# Sequence variants of a helical minibinder against a Stage 0 sporulation protein

The target is a Stage 0 sporulation protein from Chloroflexota, and the sequence used here may represent a single domain.

Target sequence: MSTIIGVRFKPNDRVHYFDSAGISLSAGDRVVVETEDGPREGRVAIAPGQVAHSDLKGPLSPALKRIEPDVD

Starting binder, 73 residues: NKQEEEDEELFWKLMEIVWEILWALKDAVVDEVLKEYGDIYTRKEAFYMYQEIAEVVTYLIGLAILNAIKAAQ

The two are predicted to dock like this:
């Protein structure tokens, strides 16, 4: 069973919800998700397990990959 | 530009911190709401209302803190 995550694409954007698609994700992670306009990068704002079951209708678009942070 | 990137990264971090605080308070707030309005709302409904408000409040508090830090510079 997949979990739901919340993603912000920009700091001043609202949260959008996606299927984690079995990818290990935590709050603050950079993630690429599928959108109607193609793959898009955002940040995980609401972690798996922090989403209340919502009345979201239909299947959620999937997360595609987690982006590794730069080590510097 | 580098300053804008640093400000944006700080903003993301502030929102992450605020969200975790609001998430930690969720059950206490929902419990108090249900004491007054439990004959109208289920716990699930109260939680959904809290979550939607918390998403907005996270942004607003994060922005307010960022602006205060920048104003002090």
């Amino acid at each position: 069973m997949s979990t739901i995550i919340g993603v912000r694409f920009k700091p001043n954007d609202r949260v959008h919800y996606f299927d984690s698609a079995g990818i290990s994700l935590s709050a603050g992670d950079r993630v690429v998700v599928e959108t109607e306009d193609g793959p898009r990068e955002g940040r995980v704002a609401i972690a798996p397990g922090q989403v209340a079951h919502s009345d979201l209708k239909g299947p959620l678009s999937p997360a595609l990959k987690r982006i590794e942070p730069d080590v510097d | 530009n580098k300053q804008e990137e640093e400000d944006e990264e700080l903003f993301w971090k502030l929102m992450e911190i605020v969200w975790e605080i609001l998430w930690a308070l969720k059950d206490a707030v929902v419990d108090e709401v249900l004491k007054e309005y439990g004959d109208i709302y289920t716990r699930k409904e109260a939680f959904y209302m809290y979550q939607e408000i918390a998403e907005v409040v996270t942004y607003l508090i994060g922005l307010a803190i960022l602006n205060a830090i920048k104003a002090a510079q």

The site on the target combines strand residues, including Arg8, Tyr17, Arg43 and Ile46, with loops that carry Pro11 and Asn12 in one stretch and Gly49 to Ala52 in another. The binder meets this surface with two helices. Its positions 8 to 23 lie in helix 1, and its positions 47 to 59 in helix 2.

All structures and binding outcomes here come from computed predictions of the interface, and none has been checked by experiment. Each step mutates the current lead, meaning the best design so far, and is compared with it.

## 1. p.Glu8Ile, p.Glu16Asn and p.Phe47Trp

This variant is predicted to bind more weakly than the starting design, which remains the current lead. Before mutation, binder Glu8 rests on target Pro11, binder Glu16 grazes target Ala27 and Gly28, and binder Phe47 lies against target Ala52. The variant cannot be placed reliably on the target, so its new contacts are unknown, and the loss belongs to the three mutations as a group.

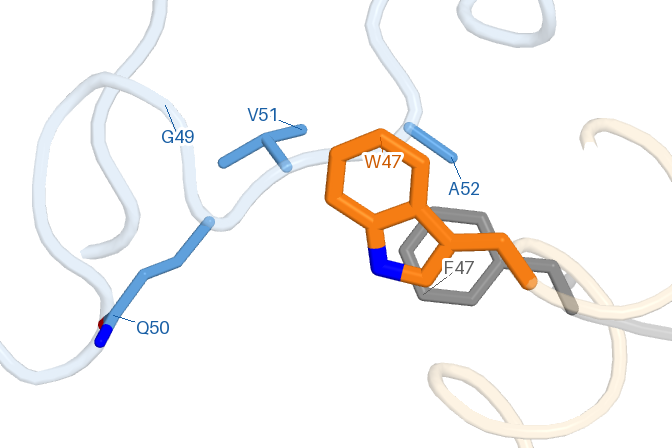
The p.Phe47Trp mutation near target Gly49 to Ala52, with the old side chain in gray, the new one in orange and target residues in blue. Only one of the repeated predictions is pictured each time, with dashes for its possible hydrogen bonds; the text follows the consensus of the predictions, so the two can differ.

## 2. p.Glu52Lys

Predicted binding is essentially unchanged, and the mutation is not kept. Binder Glu52, in helix 2, has no consistent partner, and the lysine only brushes target Tyr17. A few contacts form or lapse elsewhere. Tolerance of a full charge reversal suggests that this position lies at the margin of the interface.

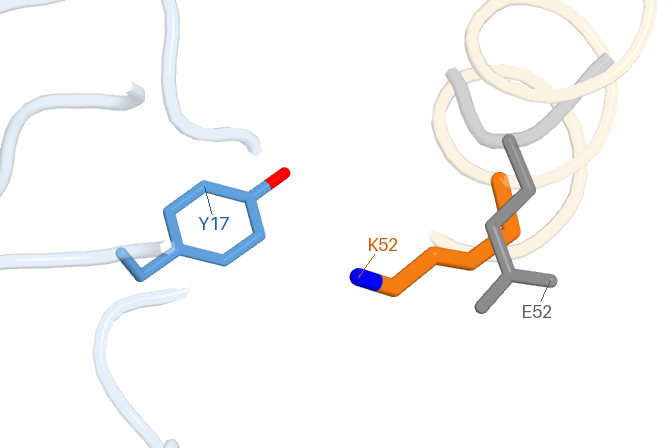
The p.Glu52Lys mutation beside target Tyr17.

## 3. p.Trp12Asn and p.Glu16Gln

The pair brings a large predicted loss. In the current lead, binder Trp12 lies against target Arg8, Phe9, Lys10, Pro11 and Arg43, whereas binder Glu16 hardly reaches the target. No dependable complex emerges for the variant. Replacing the broad indole ring with a small polar amide is the likelier cause, although this step does not separate the two mutations.

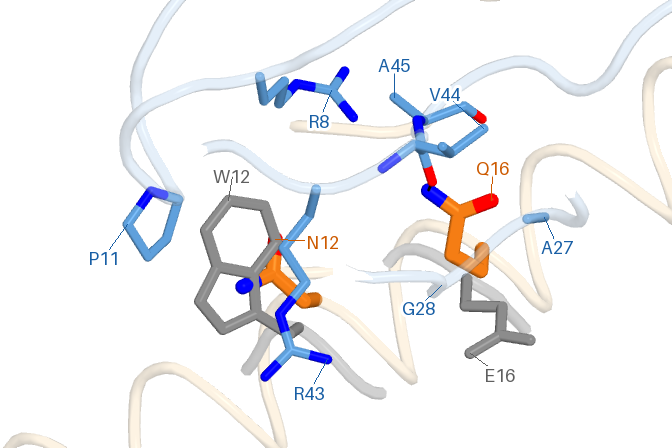
Mutations p.Trp12Asn and p.Glu16Gln with target Arg8, Pro11, Ala27, Gly28 and Arg43.

## 4. p.Gln51Met

With this single mutation, the binder is predicted to bind much more weakly. Binder Gln51 hydrogen-bonds to target Tyr17 and to the backbone of target Ala52. Methionine has a similar length but lacks the amide that both donates and accepts hydrogen bonds. The variant's placement is uncertain, but the result suggests that filling this space is insufficient without the polar group.

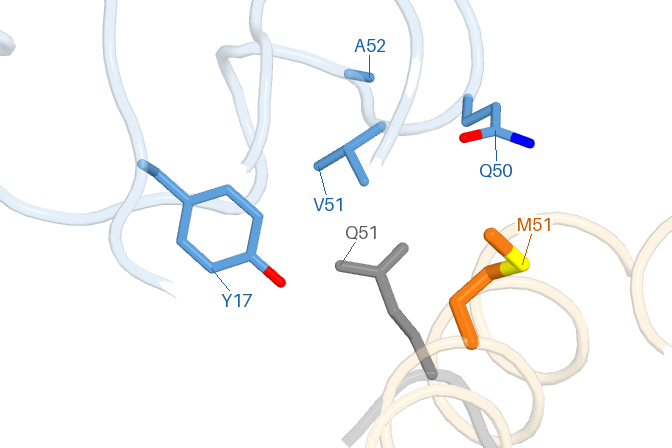
The p.Gln51Met mutation with target Tyr17 and Gln50 to Ala52.

## 5. p.Glu8Leu, p.Phe11Val and p.Glu20His

A large predicted loss follows these helix 1 mutations. Binder Glu8 and Phe11 originally sit against target Pro11, and binder Glu20 hydrogen-bonds to target Gln50. Valine offers the proline less surface, and histidine may not reproduce the glutamate's bonding geometry. Without a trustworthy model of the new complex, either explanation is tentative.

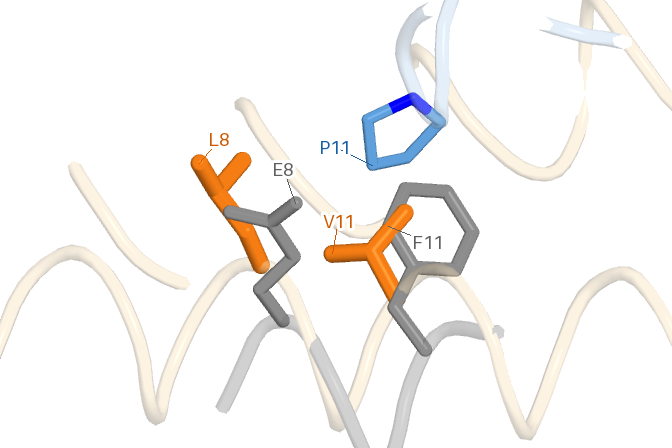
Mutations p.Phe11Val and p.Glu8Leu around target Pro11.

## 6. p.Trp19Leu and p.Trp23His

The double mutant is predicted to bind far more weakly. Binder Trp19 covers target Ile46 and Gln50 and hydrogen-bonds to the latter, which binder Trp23 also touches. Both replacements are smaller, and a leucine side chain cannot form a hydrogen bond. Poorer coverage of this patch is a plausible cause, though no reliable binding mode is available to show it.

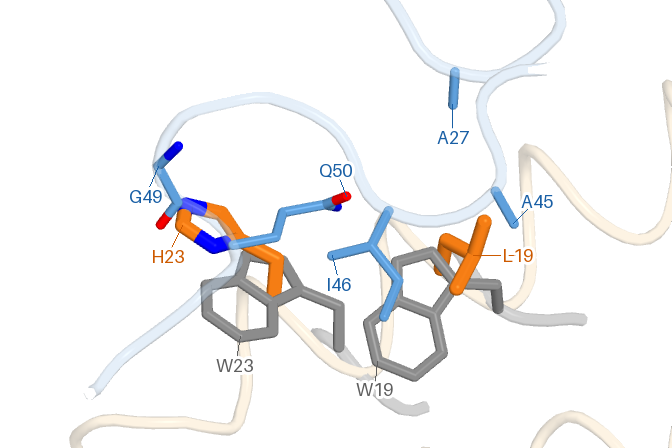
Mutations p.Trp19Leu and p.Trp23His near target Ile46, Gly49 and Gln50.

## 7. p.Trp23Tyr

This variant is predicted to bind more tightly and becomes the current lead. Binder Tyr23 preserves the tryptophan's packing against target Gln50 and adds a hydrogen bond to the backbone of target Gly49. Tyrosine appears to suit this loop because it pairs an aromatic face with a hydroxyl that can reach the main chain. The gain comes despite binder Tyr48 losing its packing against target His53.

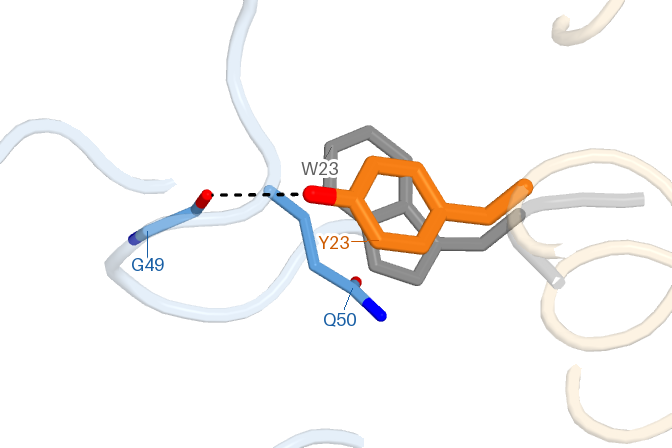
The p.Trp23Tyr mutation beside target Gly49 and Gln50.

## 8. p.Glu16Leu, p.Glu55Leu and p.Tyr59Gly

Together these mutations cause a large predicted loss. Binder Glu55 hydrogen-bonds to target Tyr17, makes a backbone hydrogen bond with target Arg8, and lies against target Val15 and Ile46. Binder Tyr59 covers target Pro11 and Asn12, while binder Glu16 touches target Ala27. The variant has no well-defined placement. Removing the carboxylate at binder position 55 could contribute, as could glycine, which loses the ring and tends to destabilize helices.

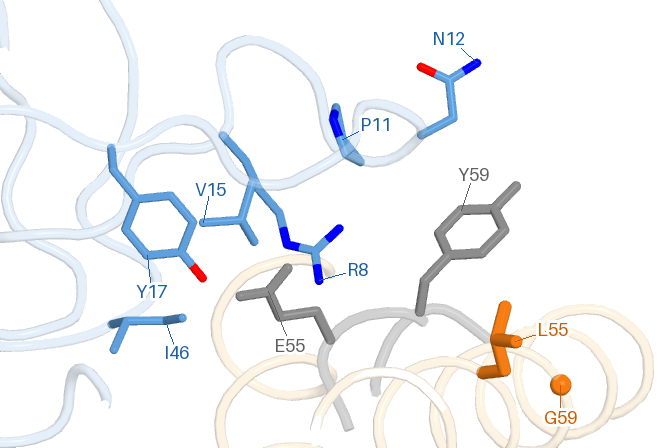
Mutations p.Glu55Leu and p.Tyr59Gly, overlaid on the earlier design's pose, with target Arg8, Pro11, Asn12, Val15, Tyr17 and Ile46.

## 9. p.Glu16Trp, p.Phe47Trp and p.Glu55Asp

The resulting binder is predicted to bind much more weakly. Bulky rings replace binder Glu16, next to target Ala27, and binder Phe47, which only skims target Ala52. Aspartate retains the charge of binder Glu55 but shortens its reach toward target Tyr17. The new contacts cannot be assigned, so crowding and lost reach both remain possible explanations.

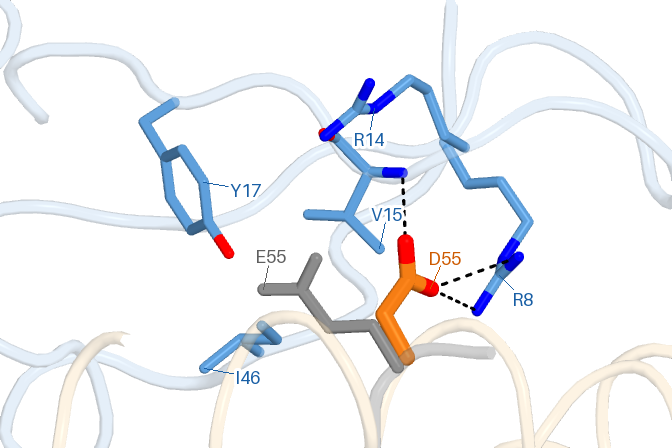
The p.Glu55Asp mutation with target Arg8, Arg14, Val15, Tyr17 and Ile46.

## 10. p.Glu9Lys, p.Phe11Trp and p.Trp19Val

Predicted binding falls sharply. Binder Glu9 forms a salt bridge with target Arg43, which lysine would be expected to repel. Valine cannot supply the hydrogen bond from binder Trp19 to target Gln50, and tryptophan at binder position 11 adds bulk beside target Pro11. Any of these may matter, and the modelled complex is too uncertain to distinguish them.

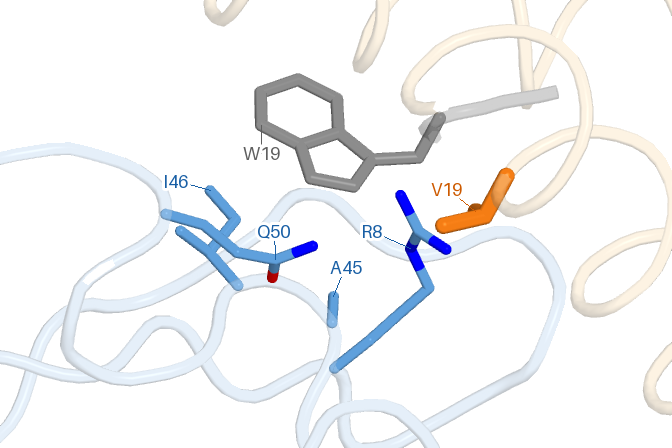
The p.Trp19Val mutation with target Arg8, Ala45, Ile46 and Gln50.

## 11. p.Phe11Val and p.Glu20Val

The outcome is a predicted loss. Binder Val11 still meets target Pro11, but binder Val20 gives up the glutamate's hydrogen bond to target Gln50 and finds no other partner. Several other contacts lapse, including the bond from binder Tyr23 to target Gly49. A looser hold on this target loop may explain the result, although the smaller side chain at binder position 11 could share responsibility.

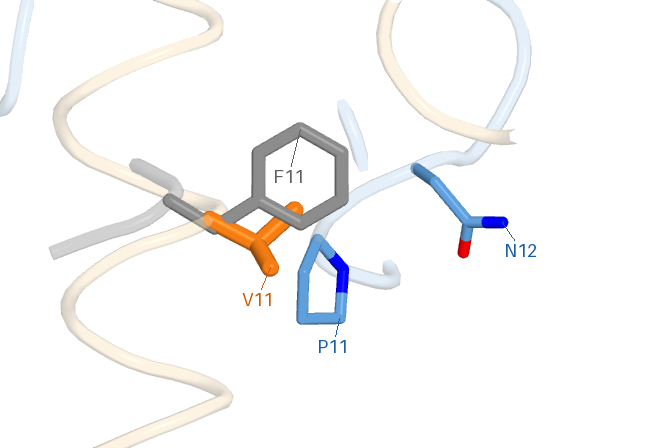
The p.Phe11Val mutation near target Pro11 and Asn12.

## 12. p.Glu55Asp

On its own, this mutation produces a large predicted loss. Binder Asp55 lies against target Arg14 in place of the glutamate's contacts with target Arg8, Val15, Tyr17 and Ile46. The binder shifts on the target, and its Trp19 no longer hydrogen-bonds to target Gln50. Because the charge is conserved, the glutamate's extra methylene group appears necessary to reach its partners.

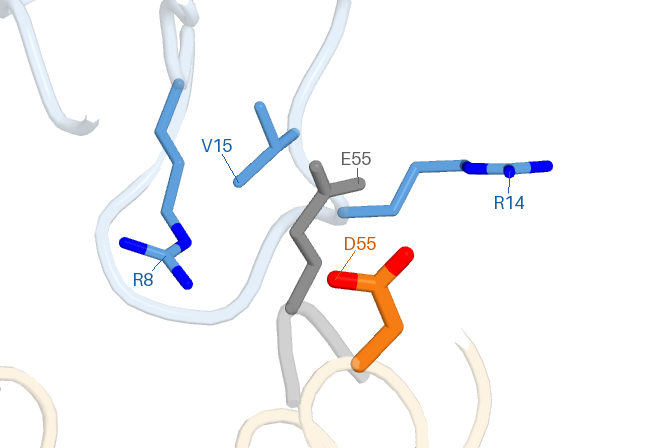
The p.Glu55Asp mutation, with the old binder overlaid on the new pose, near target Arg8, Arg14 and Val15.

## 13. p.Glu9Tyr

The tyrosine variant is predicted to bind far more weakly. It replaces the carboxylate of binder Glu9, which pairs with target Arg43, with a bulky neutral ring, and no credible bound arrangement results. Although aromatic rings can stack on arginine, this position seems to depend on the salt bridge.

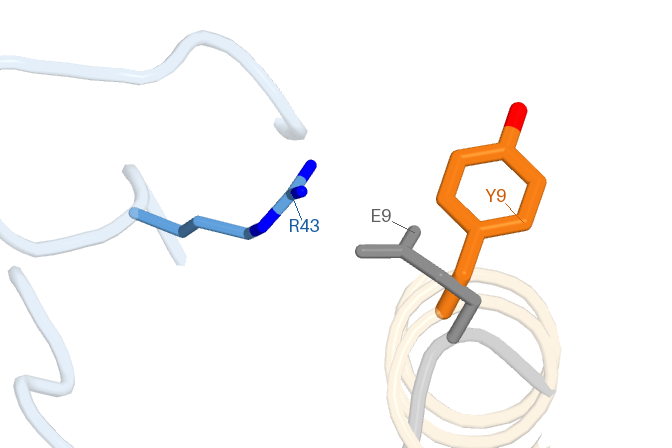
The p.Glu9Tyr mutation beside target Arg43.

## 14. p.Trp12Phe

A large predicted loss accompanies this exchange of aromatic residues. Binder Trp12 spans the target segment from Arg8 to Pro11 and also reaches target Arg43. Where the phenylalanine would sit is unresolved. Aromatic character alone appears insufficient, probably because the smaller ring cannot cover the same surface.

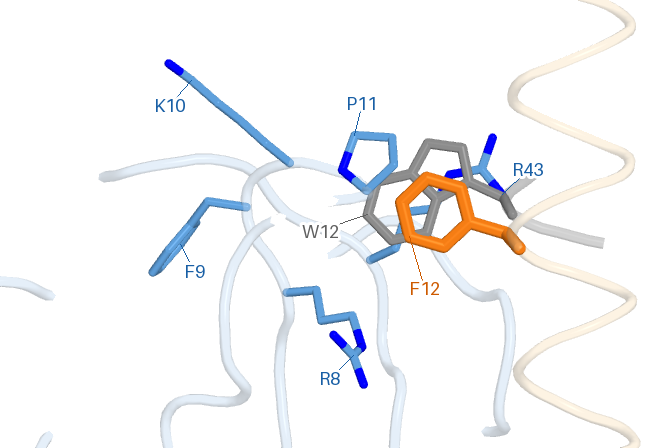
The p.Trp12Phe mutation with target Arg8 to Pro11 and Arg43.

## 15. p.Asn1Ser and p.Ala72Leu

The pair gives a predicted gain, and both mutations pass into the current lead. Binder position 1 lies in the N-terminal loop and position 72 near the end of helix 2. Neither makes a consistent contact with the target before or after mutation, so the contacts do not explain the improvement.

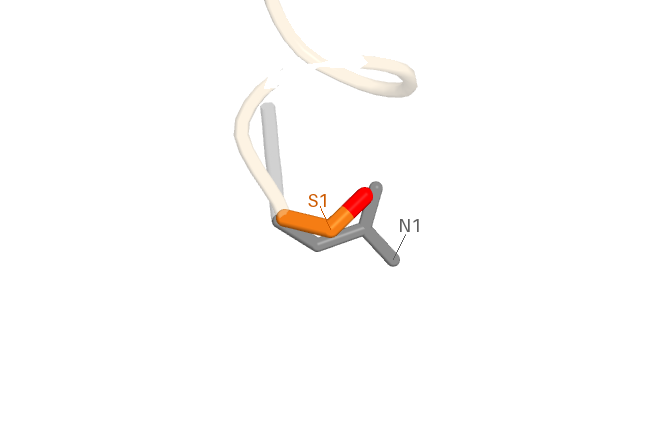
The p.Asn1Ser mutation, with no target residue near enough to be drawn.

## 16. p.Trp12Leu and p.Glu16Leu

This combination is predicted to bind much more weakly. Binder Leu12 retains contact with target Arg43 but loses the tryptophan's contacts with target Arg8, Lys10 and Pro11. Binder Leu16 settles against target Ala27 and Ala45, where the glutamate only grazed the surface. The added packing apparently cannot make up for the missing indole, in line with step 14.

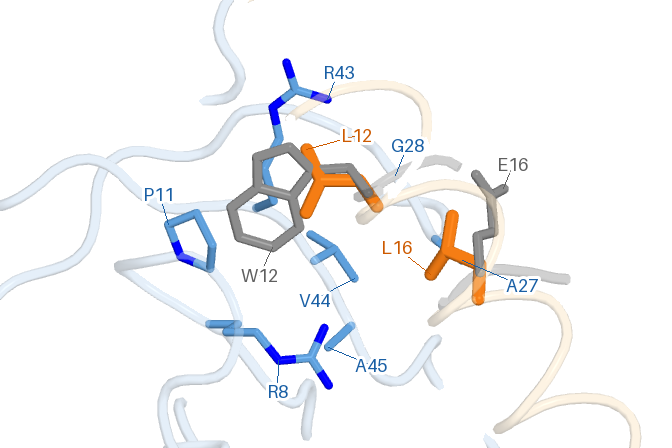
Mutations p.Trp12Leu and p.Glu16Leu with target Arg8, Pro11, Ala27, Arg43 and Ala45.

## 17. p.Glu16Lys and p.Tyr59Phe

The predicted loss is large. Lysine reverses the charge at binder position 16, near target Ala27 and Gly28, while phenylalanine removes the hydroxyl of binder Tyr59, which rests on target Pro11 and Asn12. The variant cannot be positioned with confidence, and the earlier contacts do not reveal which change matters.

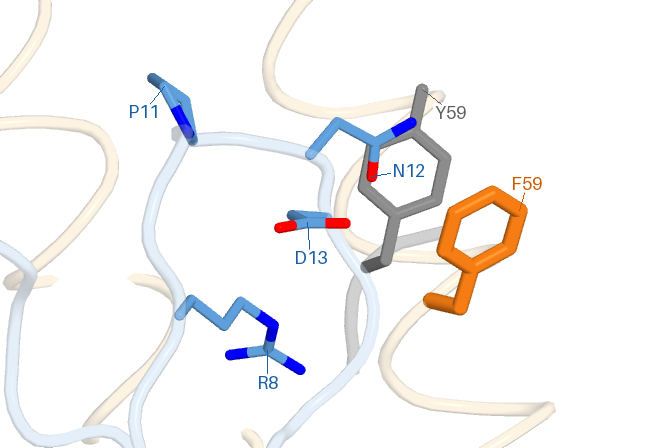
The p.Tyr59Phe mutation with target Arg8, Pro11, Asn12 and Asp13.

## 18. p.Phe11Ile and p.Trp19Phe

With both mutations, the binder is predicted to bind far more weakly. Binder Ile11 stays on target Pro11. Binder Phe19 keeps contact with target Ile46 but loses both the packing and the hydrogen bond to target Gln50, and contacts along helix 2 rearrange. The missing indole NH offers a reasonable explanation, though that mutation is not tested alone.

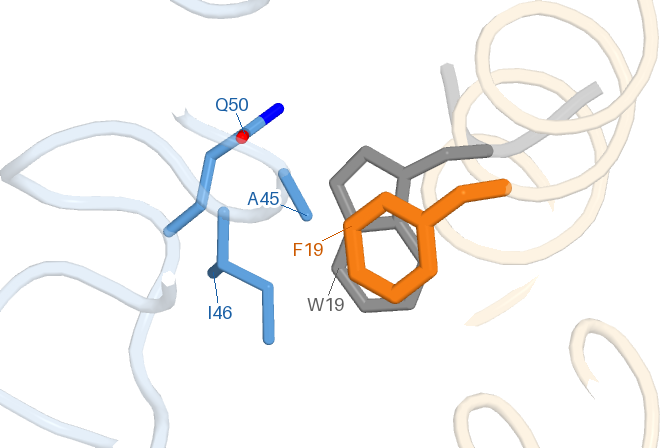
The p.Trp19Phe mutation with target Ala45, Ile46 and Gln50.

## 19. p.Phe11Leu, p.Glu16Thr and p.Phe47Glu

The triple mutant is predicted to bind more tightly and becomes the current lead. Binder Thr16 fits against target Ala27 and Gly28, which the glutamate scarcely reached. Binder Leu11 maintains the contact with target Pro11, and binder Glu47, like the phenylalanine, only brushes target Ala52. A compact side chain may suit the small alanine and glycine residues, but the gain cannot be assigned to threonine alone.

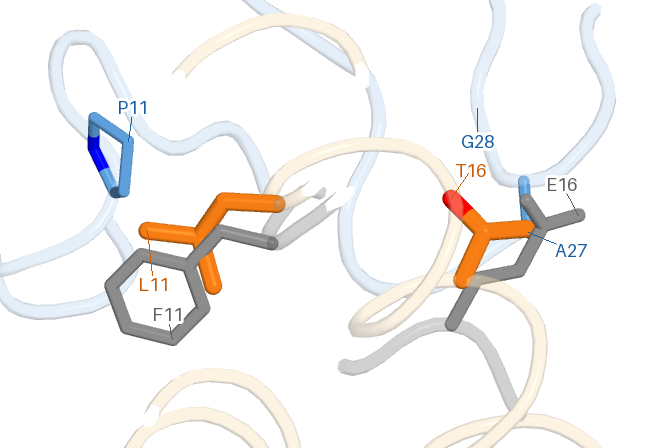
Mutations p.Glu16Thr and p.Phe11Leu with target Pro11, Ala27 and Gly28.

## Final design and preferences of the site

The best design is the product of step 19, carrying p.Asn1Ser, p.Phe11Leu, p.Glu16Thr, p.Trp23Tyr, p.Phe47Glu and p.Ala72Leu. Its interface is modelled with confidence, and it is predicted to bind much more tightly than the starting design.

Final sequence: SKQEEEDEELLWKLMTIVWEILYALKDAVVDEVLKEYGDIYTRKEAEYMYQEIAEVVTYLIGLAILNAIKALQ

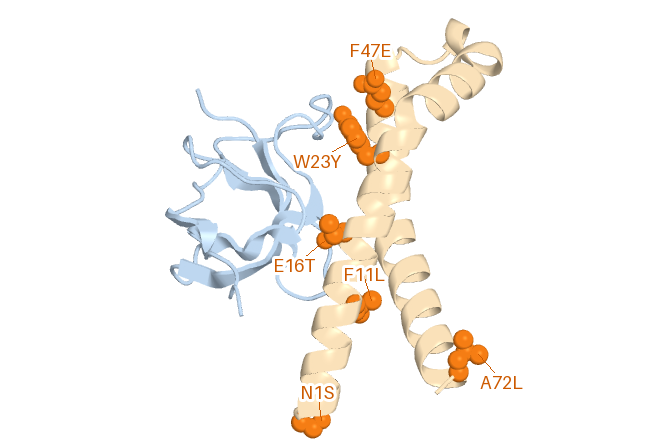
The final complex, with the target in pale blue, the binder in pale orange and side chains that differ from the start as orange spheres.

The predictions most clearly favor keeping four binder residues, each supported by a single mutation. In helix 1, Glu9 supplies a negative charge for target Arg43, and Trp12 spreads a large ring between that arginine and target Arg8 to Pro11. In helix 2, binder Gln51 offers an amide to target Tyr17 and the Ala52 backbone, while binder Glu55 has the length to reach the same tyrosine. Evidence from combined mutations also favors binder Trp19 and Glu20 as hydrogen-bond partners for target Gln50, and binder Tyr59 over target Pro11 and Asn12.

Around this core, the predictions favor tyrosine at binder position 23, where it can bond to the target Gly49 backbone. Leucine at binder position 11 and threonine at 16 belong to the best combination, while position 47 need not be aromatic and position 52 accepts either charge. The changes to avoid are those that shrink the central tryptophans, remove a paired charge or hydrogen-bonding group, or shorten its reach, even by exchanges as conservative as tryptophan to phenylalanine or glutamate to aspartate.